Side-chain swaps in a nanobody against an HPr family phosphocarrier protein

The target is an HPr family phosphocarrier protein from Lachnospiraceae: MKKRPKSRKDAENMISLPLKFDEVESVEEFVNMVKRLDYDVDVKIGQCVFDAKSLMSVLMIAGNPDAVVEAHTNDIEAFKKKFKDYLQ

The starting binder is a nanobody of 119 residues: QVQLQESGGGLVQAGGSLRLSCAASGYTDSFDFMAWYRQAPGKEREFVAAIALDGSTEYADSVKGRFTISRDNAKNTVYLQMNSLKPEDTAVYYCAALLDLYGVVRLYWGQGTQVTVSS

Structure prediction before any mutation:
């Protein structure tokens, strides 16, 4: 499993959204939905950044209450709407 | 149809050891990752260990140094050697197998095997 380096978009004031999975079984659907996006999505725990398109990376953090997701998009409201079931 | 079957669970005294096995059927190639999760009563299922096809491993901090994951690709089987067991290791242990097929991920779960560690 690989950690991704910090994004060059750090200077764009990315918004972190609280991530939650009601059941670990829903991680597959989440990752497949993220993999269809044409932009990057990260999952973070503190300073550690993981690629949300990596099933193993998301599975490792799925139960962590401090996990957040960052979508690298100008249309964050569209992301929120699509992924509402995975956001706190 | 992929099916995962865990075995090797049981009752063991604290300080003891168990070896879990999980055999996959219905898939002839190797999985990208195989992993173990566990769930204690009233708790969420938590990550224990994973092993990639290239042999690289990851462990939860709570089990590092005590548990060892391994795999036999020819048998599509993953193992969890659990040493120095503690009462807090008591849980149902679930096997997981992961595929990334042409940009689509698939996650398969076994039915679980009970591990009970007595004081």
């Amino acid at each position: 499993m690989k950690k991704r380096p910090k994004s060059r978009k750090d200077a764009e004031n990315m918004i972190s959204l609280p991530l939650k999975f009601d059941e670990v079984e829903s991680v597959e659907e989440f990752v497949n939905m993220v993999k269809r996006l044409d932009y990057d999505v990260d999952v973070k725990i503190g300073q550690c950044v993981f690629d949300a398109k990596s099933l193993m990376s998301v599975l490792m953090i799925a139960g962590n209450p401090d996990a957040v997701v960052e979508a690298h998009t100008n249309d964050i409201e569209a992301f929120k709407k699509k992924f509402k079931d995975y956001l706190q | 149809q992929v099916q995962l079957q865990e075995s090797g669970g049981g009752l063991v005294q604290a300080g003891g050891s168990l070896r879990l096995s999980c055999a996959a059927s219905g898939y002839t190639d190797s999985f990208d990752f195989m992993a173990w999760y566990r769930q204690a009563p009233g708790k969420e299922r938590e990550f224990v260990a994973a092993i990639a096809l290239d042999g690289s491993t990851e462990y939860a901090d709570s089990v590092k140094g005590r548990f060892t994951i391994s795999r036999d690709n020819a048998k599509n089987t993953v193992y969890l050697q659990m040493n120095s067991l503690k009462p807090e290791d008591t849980a149902v242990y679930y096997c997981a197998a992961l595929l990334d097929l042409y940009g689509v991920v698939r996650l398969y779960w076994g039915q679980g095997t009970q591990v009970t560690v007595s004081s």

The site on the target takes in a helical stretch with Val24, Glu25, Val27, Glu28, Val31, Asn32 and Lys35, another with Leu55, Met56, Leu59 and Met60, and the loop residues Lys53, Ser54 and Gly63. Numbering runs sequentially along each chain. Every structure and effect on binding here is a computed estimate, untested by experiment.

Each design is made from the current lead and compared with it. The first lead is the starting nanobody, which cannot be placed on the target with confidence.

Would swapping Arg106 to His and Leu107 to Tyr, in the binder's CDR3 loop, be a gain or a loss for predicted binding?

Prediction: A loss. The swaps trade a positive side chain and an aliphatic one for rings. Neither design has a reliable pose, so contacts cannot explain the difference. The starting nanobody remains the lead.

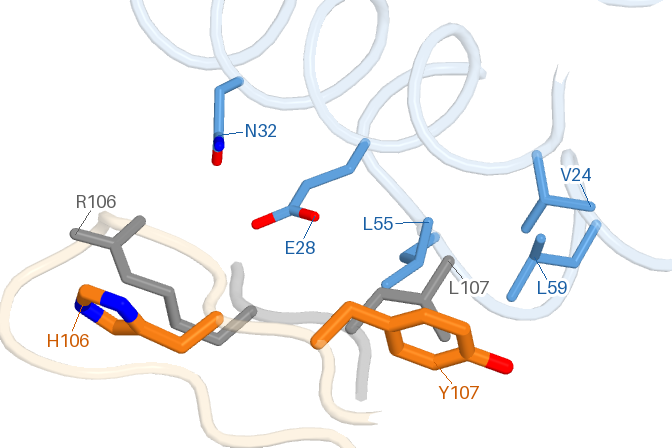
Arg106 to His and Leu107 to Tyr, with old side chains in gray, new ones in orange, and target Val24, Glu28, Asn32, Leu55 and Leu59 in blue. Here and below, any dashes link polar atoms that lie close in one sampled model; some don't hold up in repeat predictions, and the text doesn't count them.

Is Val105 to Lys, in CDR3, expected to be affinity-enhancing, affinity-reducing or neutral?

Prediction: Affinity-reducing. A compact hydrophobic side chain becomes long and charged. The binder's placement is still uncertain, leaving no structural explanation, and the swap is dropped.

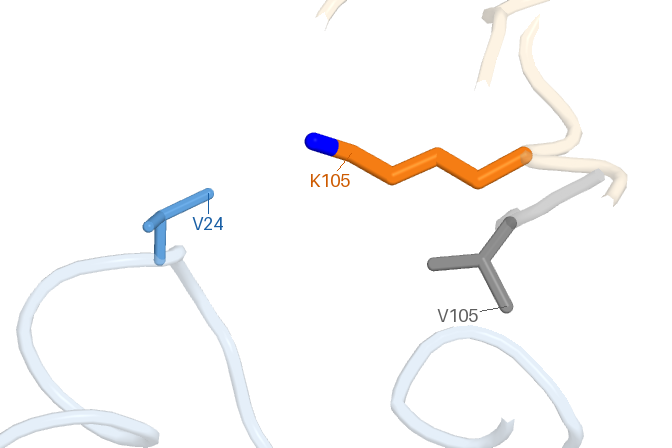
Val105 to Lys with target Val24, the old binder laid onto the new pose.

How would Leu101 to Arg and Tyr102 to Arg, both in CDR3, change the modeled interaction?

Prediction: They would strengthen it greatly, and this design becomes the current lead. The binder now has a credible pose, yet neither arginine keeps a consistent contact with the target. Replacing two largely hydrophobic side chains with charged ones may favor a loop arrangement with these positions facing water. The contacts do not establish this, and neither swap can be credited alone.

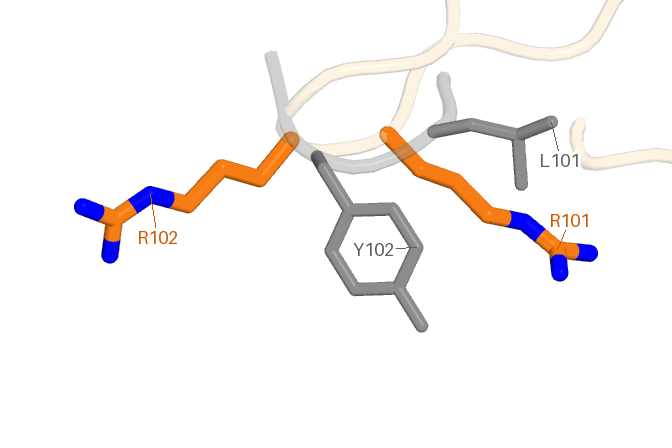
Leu101 to Arg and Tyr102 to Arg, with no target residue near enough to draw.

Does Ala50 to Phe, in CDR2, help or hurt predicted binding?

Prediction: It hurts badly. In the current lead, Ala50 rests against target Met56, and with phenylalanine the binder has no dependable placement. The likely reason is that a space suited to a methyl group cannot take an aromatic ring. Alanine stays.

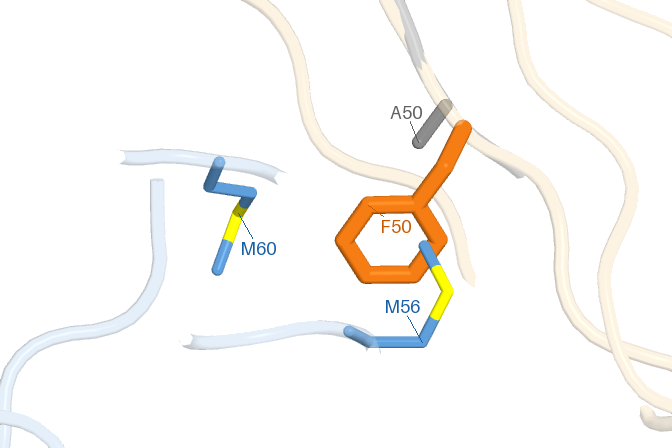
Ala50 to Phe, with target Met56 and Met60.

Would Val105 to Ile, in CDR3, be a gain or a loss for modeled binding?

Prediction: A large loss. Val105 nestles among target Val31, Asn32, Lys35 and Leu55. Isoleucine adds just one carbon, yet the pose becomes uncertain. Both side chains are branched and hydrophobic, which suggests that the problem is a tight fit. Valine is kept.

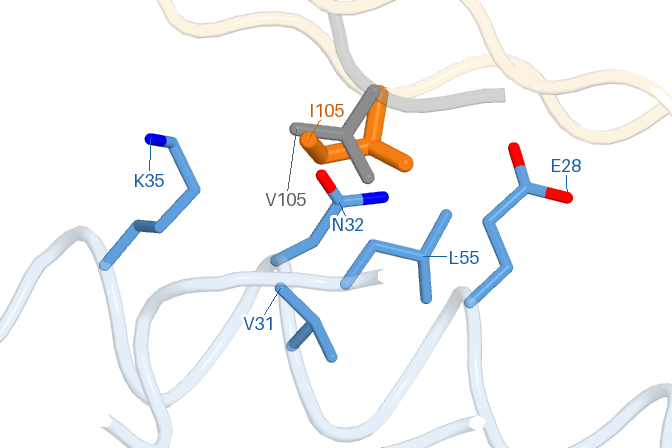
Val105 to Ile, with target Glu28, Val31, Asn32, Lys35 and Leu55.

Is the design with Phe33 to Tyr in CDR1 and Leu99 to Lys in CDR3 predicted to be affinity-enhancing, affinity-reducing or neutral?

Prediction: Affinity-reducing. Tyr33 keeps the ring's contact with target Met56 and also reaches target Met1. Leu99 only grazes target Leu55, and Lys99 has no lasting contact. Elsewhere, binder Leu107 gains packing against target Glu28, while binder Asp100 loses its hydrogen bond to the backbone of target Leu55. That lost bond may outweigh the added packing, though the effects of the two swaps cannot be separated. The lead is unchanged.

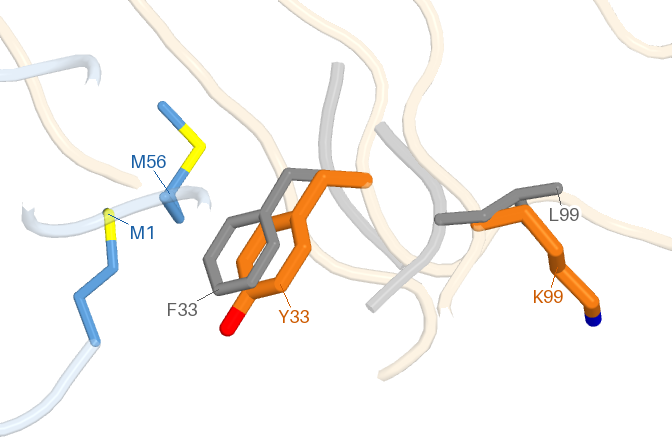
Phe33 to Tyr and Leu99 to Lys, with target Met1 and Met56.

How would Leu107 to Ile, in CDR3, change the computed interaction?

Prediction: It would strengthen it. Leu107 lies against target Leu59 and hydrogen-bonds through its backbone to target Glu28. Isoleucine keeps both interactions and adds packing against target Glu28 and Leu55. Branching closer to the backbone seems to fit this surface better at the same size. Ile107 joins the current lead.

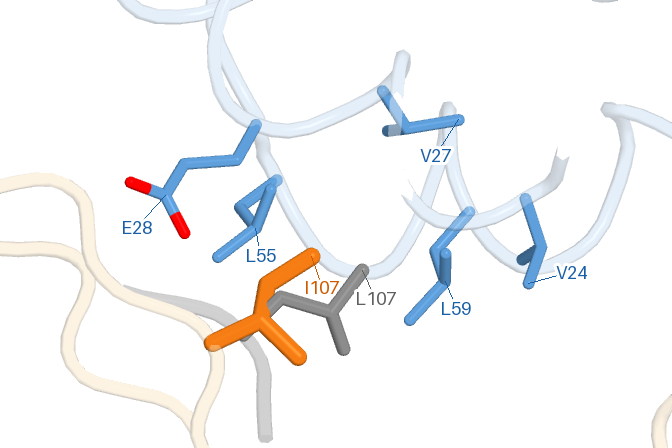
Leu107 to Ile, with target Val24, Val27, Glu28, Leu55 and Leu59.

Do Phe33 to Gly in CDR1 and Asp100 to Glu in CDR3 help or hurt predicted binding?

Prediction: Neither. Without the ring, position 33 only brushes target Met56. Glu100 preserves the salt bridge to target Lys35 but gives up aspartate's packing against target Leu55 and the hydrogen bond to its backbone. Binder Val105 also loses its packing with target Asn32. The contacts do not explain why these losses cost so little, though the salt bridge may be what matters most. Neither swap is carried forward.

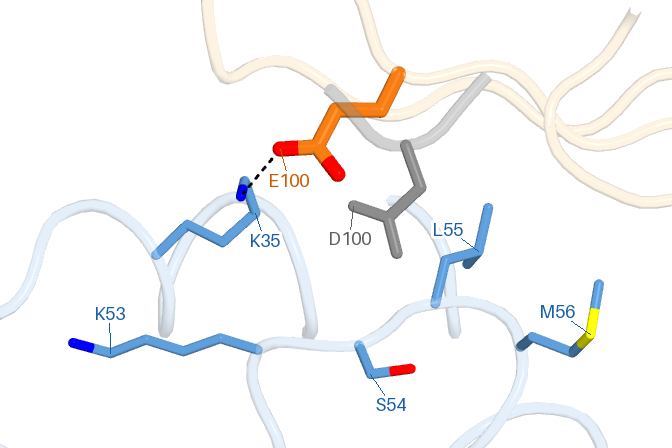
Asp100 to Glu, with target Lys35, Lys53, Ser54, Leu55 and Met56.

Would Phe33 to Tyr in CDR1, paired with Gly103 to Glu in CDR3, be a gain or a loss for predicted binding?

Prediction: A gain, and both swaps enter the current lead. Tyr33 sits against target Met56 as phenylalanine does. Gly103 has no regular partner, whereas Glu103 lightly contacts target Asn32 and Lys35. The backbone of binder Arg101 gains a hydrogen bond to target Lys35, while binder Val105 loses its packing with target Asn32. An acidic side chain near the lysine may help settle the loop, but neither swap is tested alone.

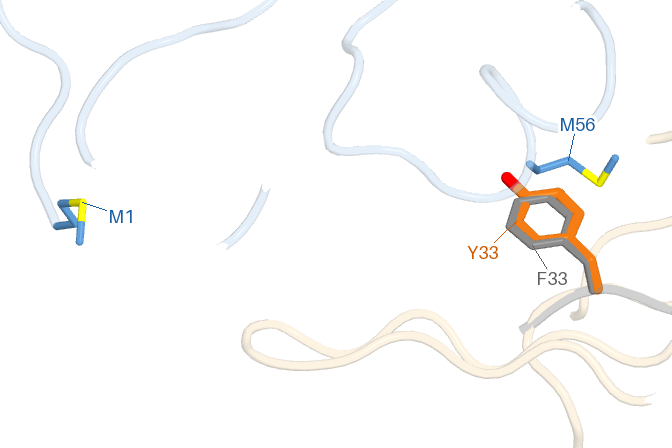
Phe33 to Tyr, with target Met1 and Met56.

Are Val105 to Ile and Ile107 to Asn, together in CDR3, expected to be affinity-enhancing, affinity-reducing or neutral?

Prediction: Strongly affinity-reducing. In the current lead, Val105 contacts target Glu28, Val31, Lys35 and Leu55, and Ile107 contacts target Glu28, Leu55 and Leu59. The new design takes a different pose. Ile105 meets target Phe21, Asp22, Glu23, Ala62 and Gly63, while Asn107 lies against target Met60 and Ile61 and hydrogen-bonds to the target backbone at Leu59, Ala62 and Gly63.

New hydrogen bonds do not guarantee a better design. Ile105 is already unfavorable alone in an earlier lead, so the share owed to the polar asparagine is unknown. Both swaps are discarded.

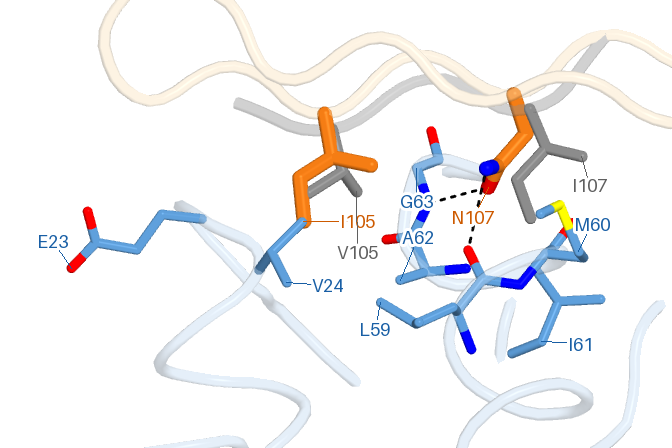
Val105 to Ile and Ile107 to Asn with target Glu23, Val24 and Leu59 through Gly63, the old binder laid onto the new pose.

How would Glu58 to Asp in CDR2 and Asp100 to Asn in CDR3 change the modeled interaction?

Prediction: They would weaken it greatly. Position 58 contacts target Met60 either way. Asn100 keeps the hydrogen bond to the backbone of target Leu55, but loses the packing there and, being uncharged, the salt bridge to target Lys35. Binder Tyr37 also loses its packing with target Leu59. The missing charge is a plausible cause, although the shorter side chain at 58 may contribute. The lead stands.

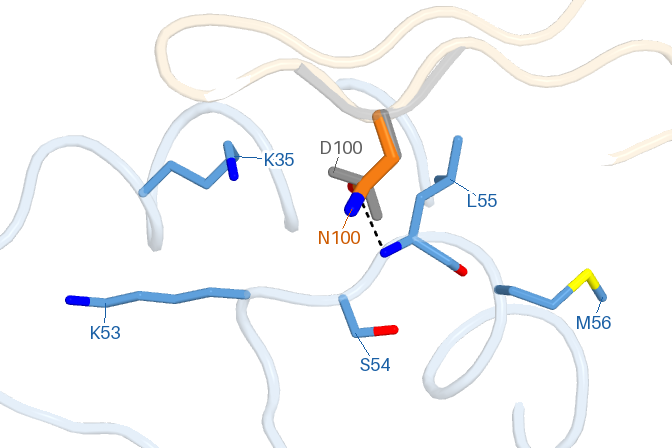
Asp100 to Asn, with target Lys35, Lys53, Ser54, Leu55 and Met56.

Do Tyr33 to Met in CDR1 and Val105 to Asn in CDR3 help or hurt computed binding?

Prediction: They hurt badly, and neither is kept. In the lead, Tyr33 meets target Met56 and Val105 faces a patch that includes target Val31 and Leu55. The new design cannot be placed reliably. A polar amide probably suits that patch poorly, and position 33 tolerates even glycine in an earlier pair. Suspicion therefore falls on Asn105, without proof.

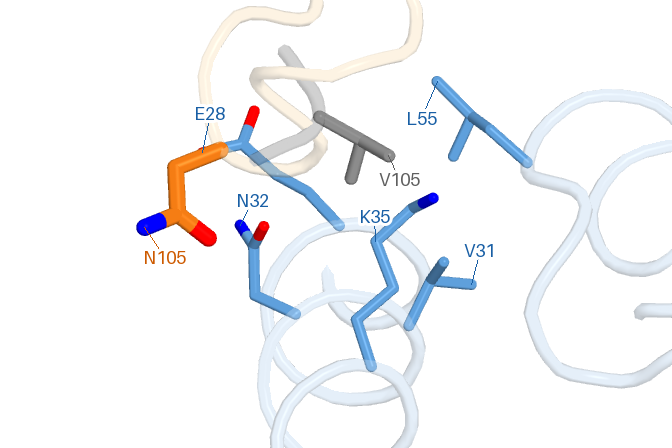
Val105 to Asn with target Glu28, Val31, Asn32, Lys35 and Leu55, the variant laid onto the earlier design's pose.

Would Arg106 to Lys and Ile107 to Leu, in CDR3, be a gain or a loss for predicted binding?

Prediction: Neither one. Lys106 keeps arginine's charge and its glancing contact with target Glu28 and Leu55. Leu107 retains the backbone hydrogen bond to target Glu28 and the contact with target Leu59, but loses isoleucine's packing with Glu28 and Leu55. Given the earlier gain from isoleucine, the contacts do not explain this even result. The lead keeps Arg106 and Ile107.

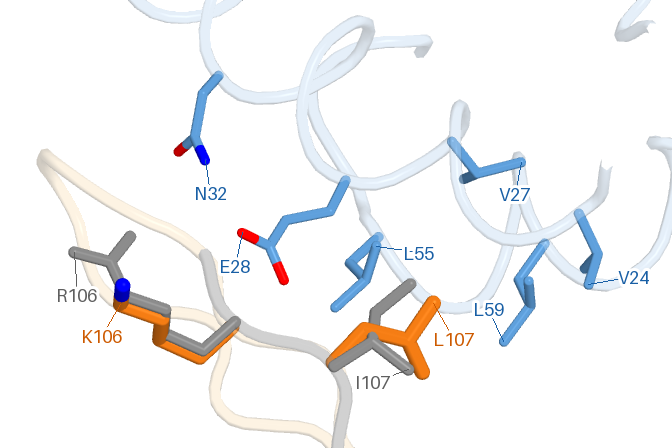
Arg106 to Lys and Ile107 to Leu, with target Val24, Val27, Glu28, Asn32, Leu55 and Leu59.

Are Asp100 to Tyr and Val105 to Leu, together in CDR3, predicted to be affinity-enhancing, affinity-reducing or neutral?

Prediction: Strongly affinity-reducing. In the lead, Asp100 pairs with target Lys35, and Val105 fits against target Glu28, Val31, Lys35 and Leu55. With both enlarged, no trustworthy pose emerges. Tyrosine lacks the charge for the salt bridge and leucine may overfill valine's space, so either or both could be responsible. Both are dropped.

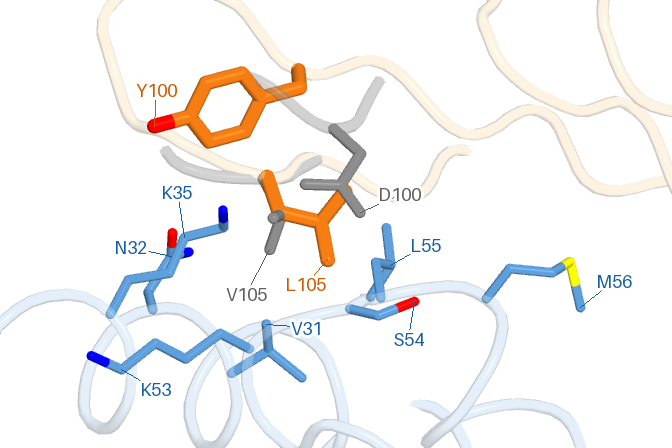
Asp100 to Tyr and Val105 to Leu with target Val31, Asn32, Lys35 and Lys53 through Met56, the variant laid onto the earlier design's pose.

How would Arg101 to Gly, in CDR3, change the modeled interaction?

Prediction: It likely wouldn't change it. The hydrogen bond from position 101 to target Lys35 uses the binder's backbone, so glycine makes it too. Binder Trp109 also picks up contact with target Leu59. The arginine side chain appears dispensable here, even though it arrives as part of a large gain. With no clear advantage for glycine, Arg101 stays.

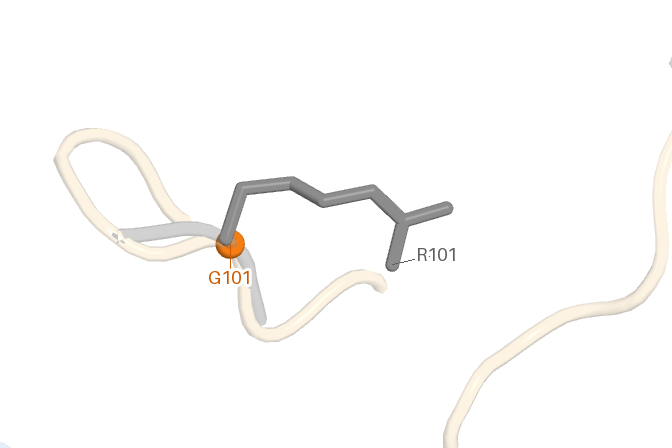
Arg101 to Gly, with no target residue near enough to draw.

Does Leu98 to Lys, in CDR3, help or hurt predicted binding?

Prediction: It hurts badly. Leu98 presses against target Leu55, Met56 and Leu59, and with lysine the binder's placement becomes uncertain. Burying a charge among these hydrophobic side chains is probably too costly. Leucine stays.

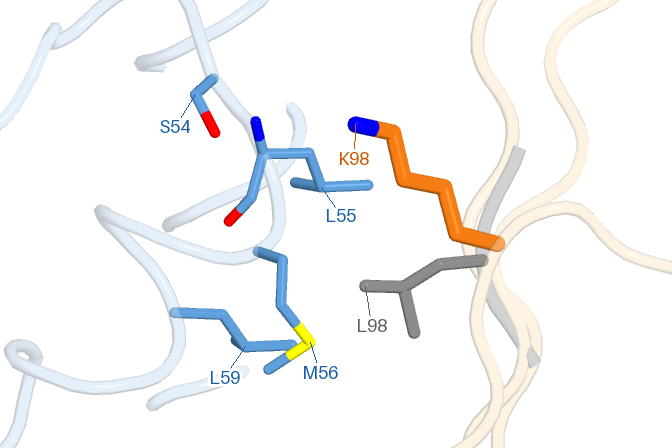
Leu98 to Lys with target Ser54, Leu55, Met56 and Leu59, the variant laid onto the earlier design's pose.

Would Asp100 to Leu, in CDR3, be a gain or a loss for computed binding?

Prediction: A large loss. The salt bridge to target Lys35 and the contacts with target Leu55 disappear, and the binder shifts to another pose with Leu100 against target Val24 and Leu59. This swap isolates position 100 and suggests that its negative charge anchors the loop, since glutamate is the only replacement tried without a large loss. Aspartate is kept.

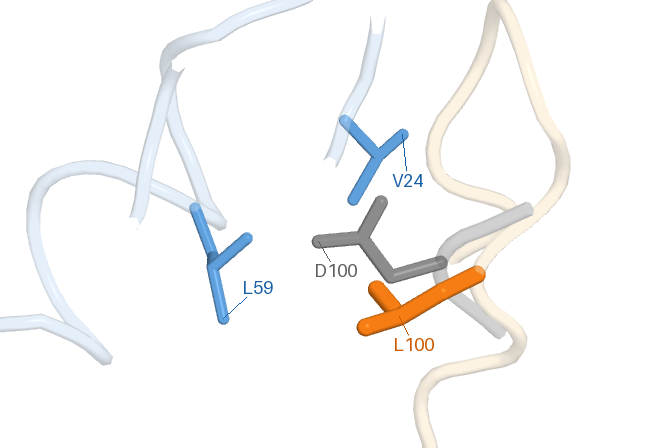
Asp100 to Leu with target Val24 and Leu59, the old binder laid onto the new pose.

The best design overall carries Phe33 to Tyr, Leu101 to Arg, Tyr102 to Arg, Gly103 to Glu and Leu107 to Ile. It is predicted to bind far better than the start, with moderate confidence in its interface. Its sequence is: QVQLQESGGGLVQAGGSLRLSCAASGYTDSFDYMAWYRQAPGKEREFVAAIALDGSTEYADSVKGRFTISRDNAKNTVYLQMNSLKPEDTAVYYCAALLDRREVVRIYWGQGTQVTVSS

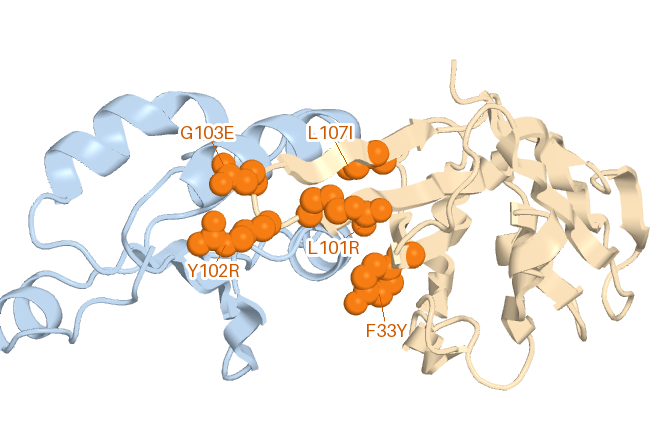
The final complex, with the target in pale blue, the binder in pale orange and the side chains that differ from the start as orange spheres.

The predictions favor a binder that covers the target's hydrophobic Leu55, Met56, Leu59 and Met60 and offers Lys35 an acidic partner. In CDR3, that means hydrophobic Leu98, a negative charge at 100, compact Val105 and an aliphatic side chain at 107, where isoleucine beats leucine when compared alone. Binder Tyr33 and the small Ala50 meet target Met56, and binder Glu58 meets target Met60. The unvaried framework adds Tyr37 on target Leu59, Phe47 on target Met56 and Met60, Trp109 on target Val24, and a salt bridge from Arg45 to target Glu25.

Binder positions 33, 101 and 106 appear more forgiving. The predictions disfavor a bulky ring at 50, a positive charge at 98, an uncharged side chain at 100, and anything larger or more polar than valine at 105.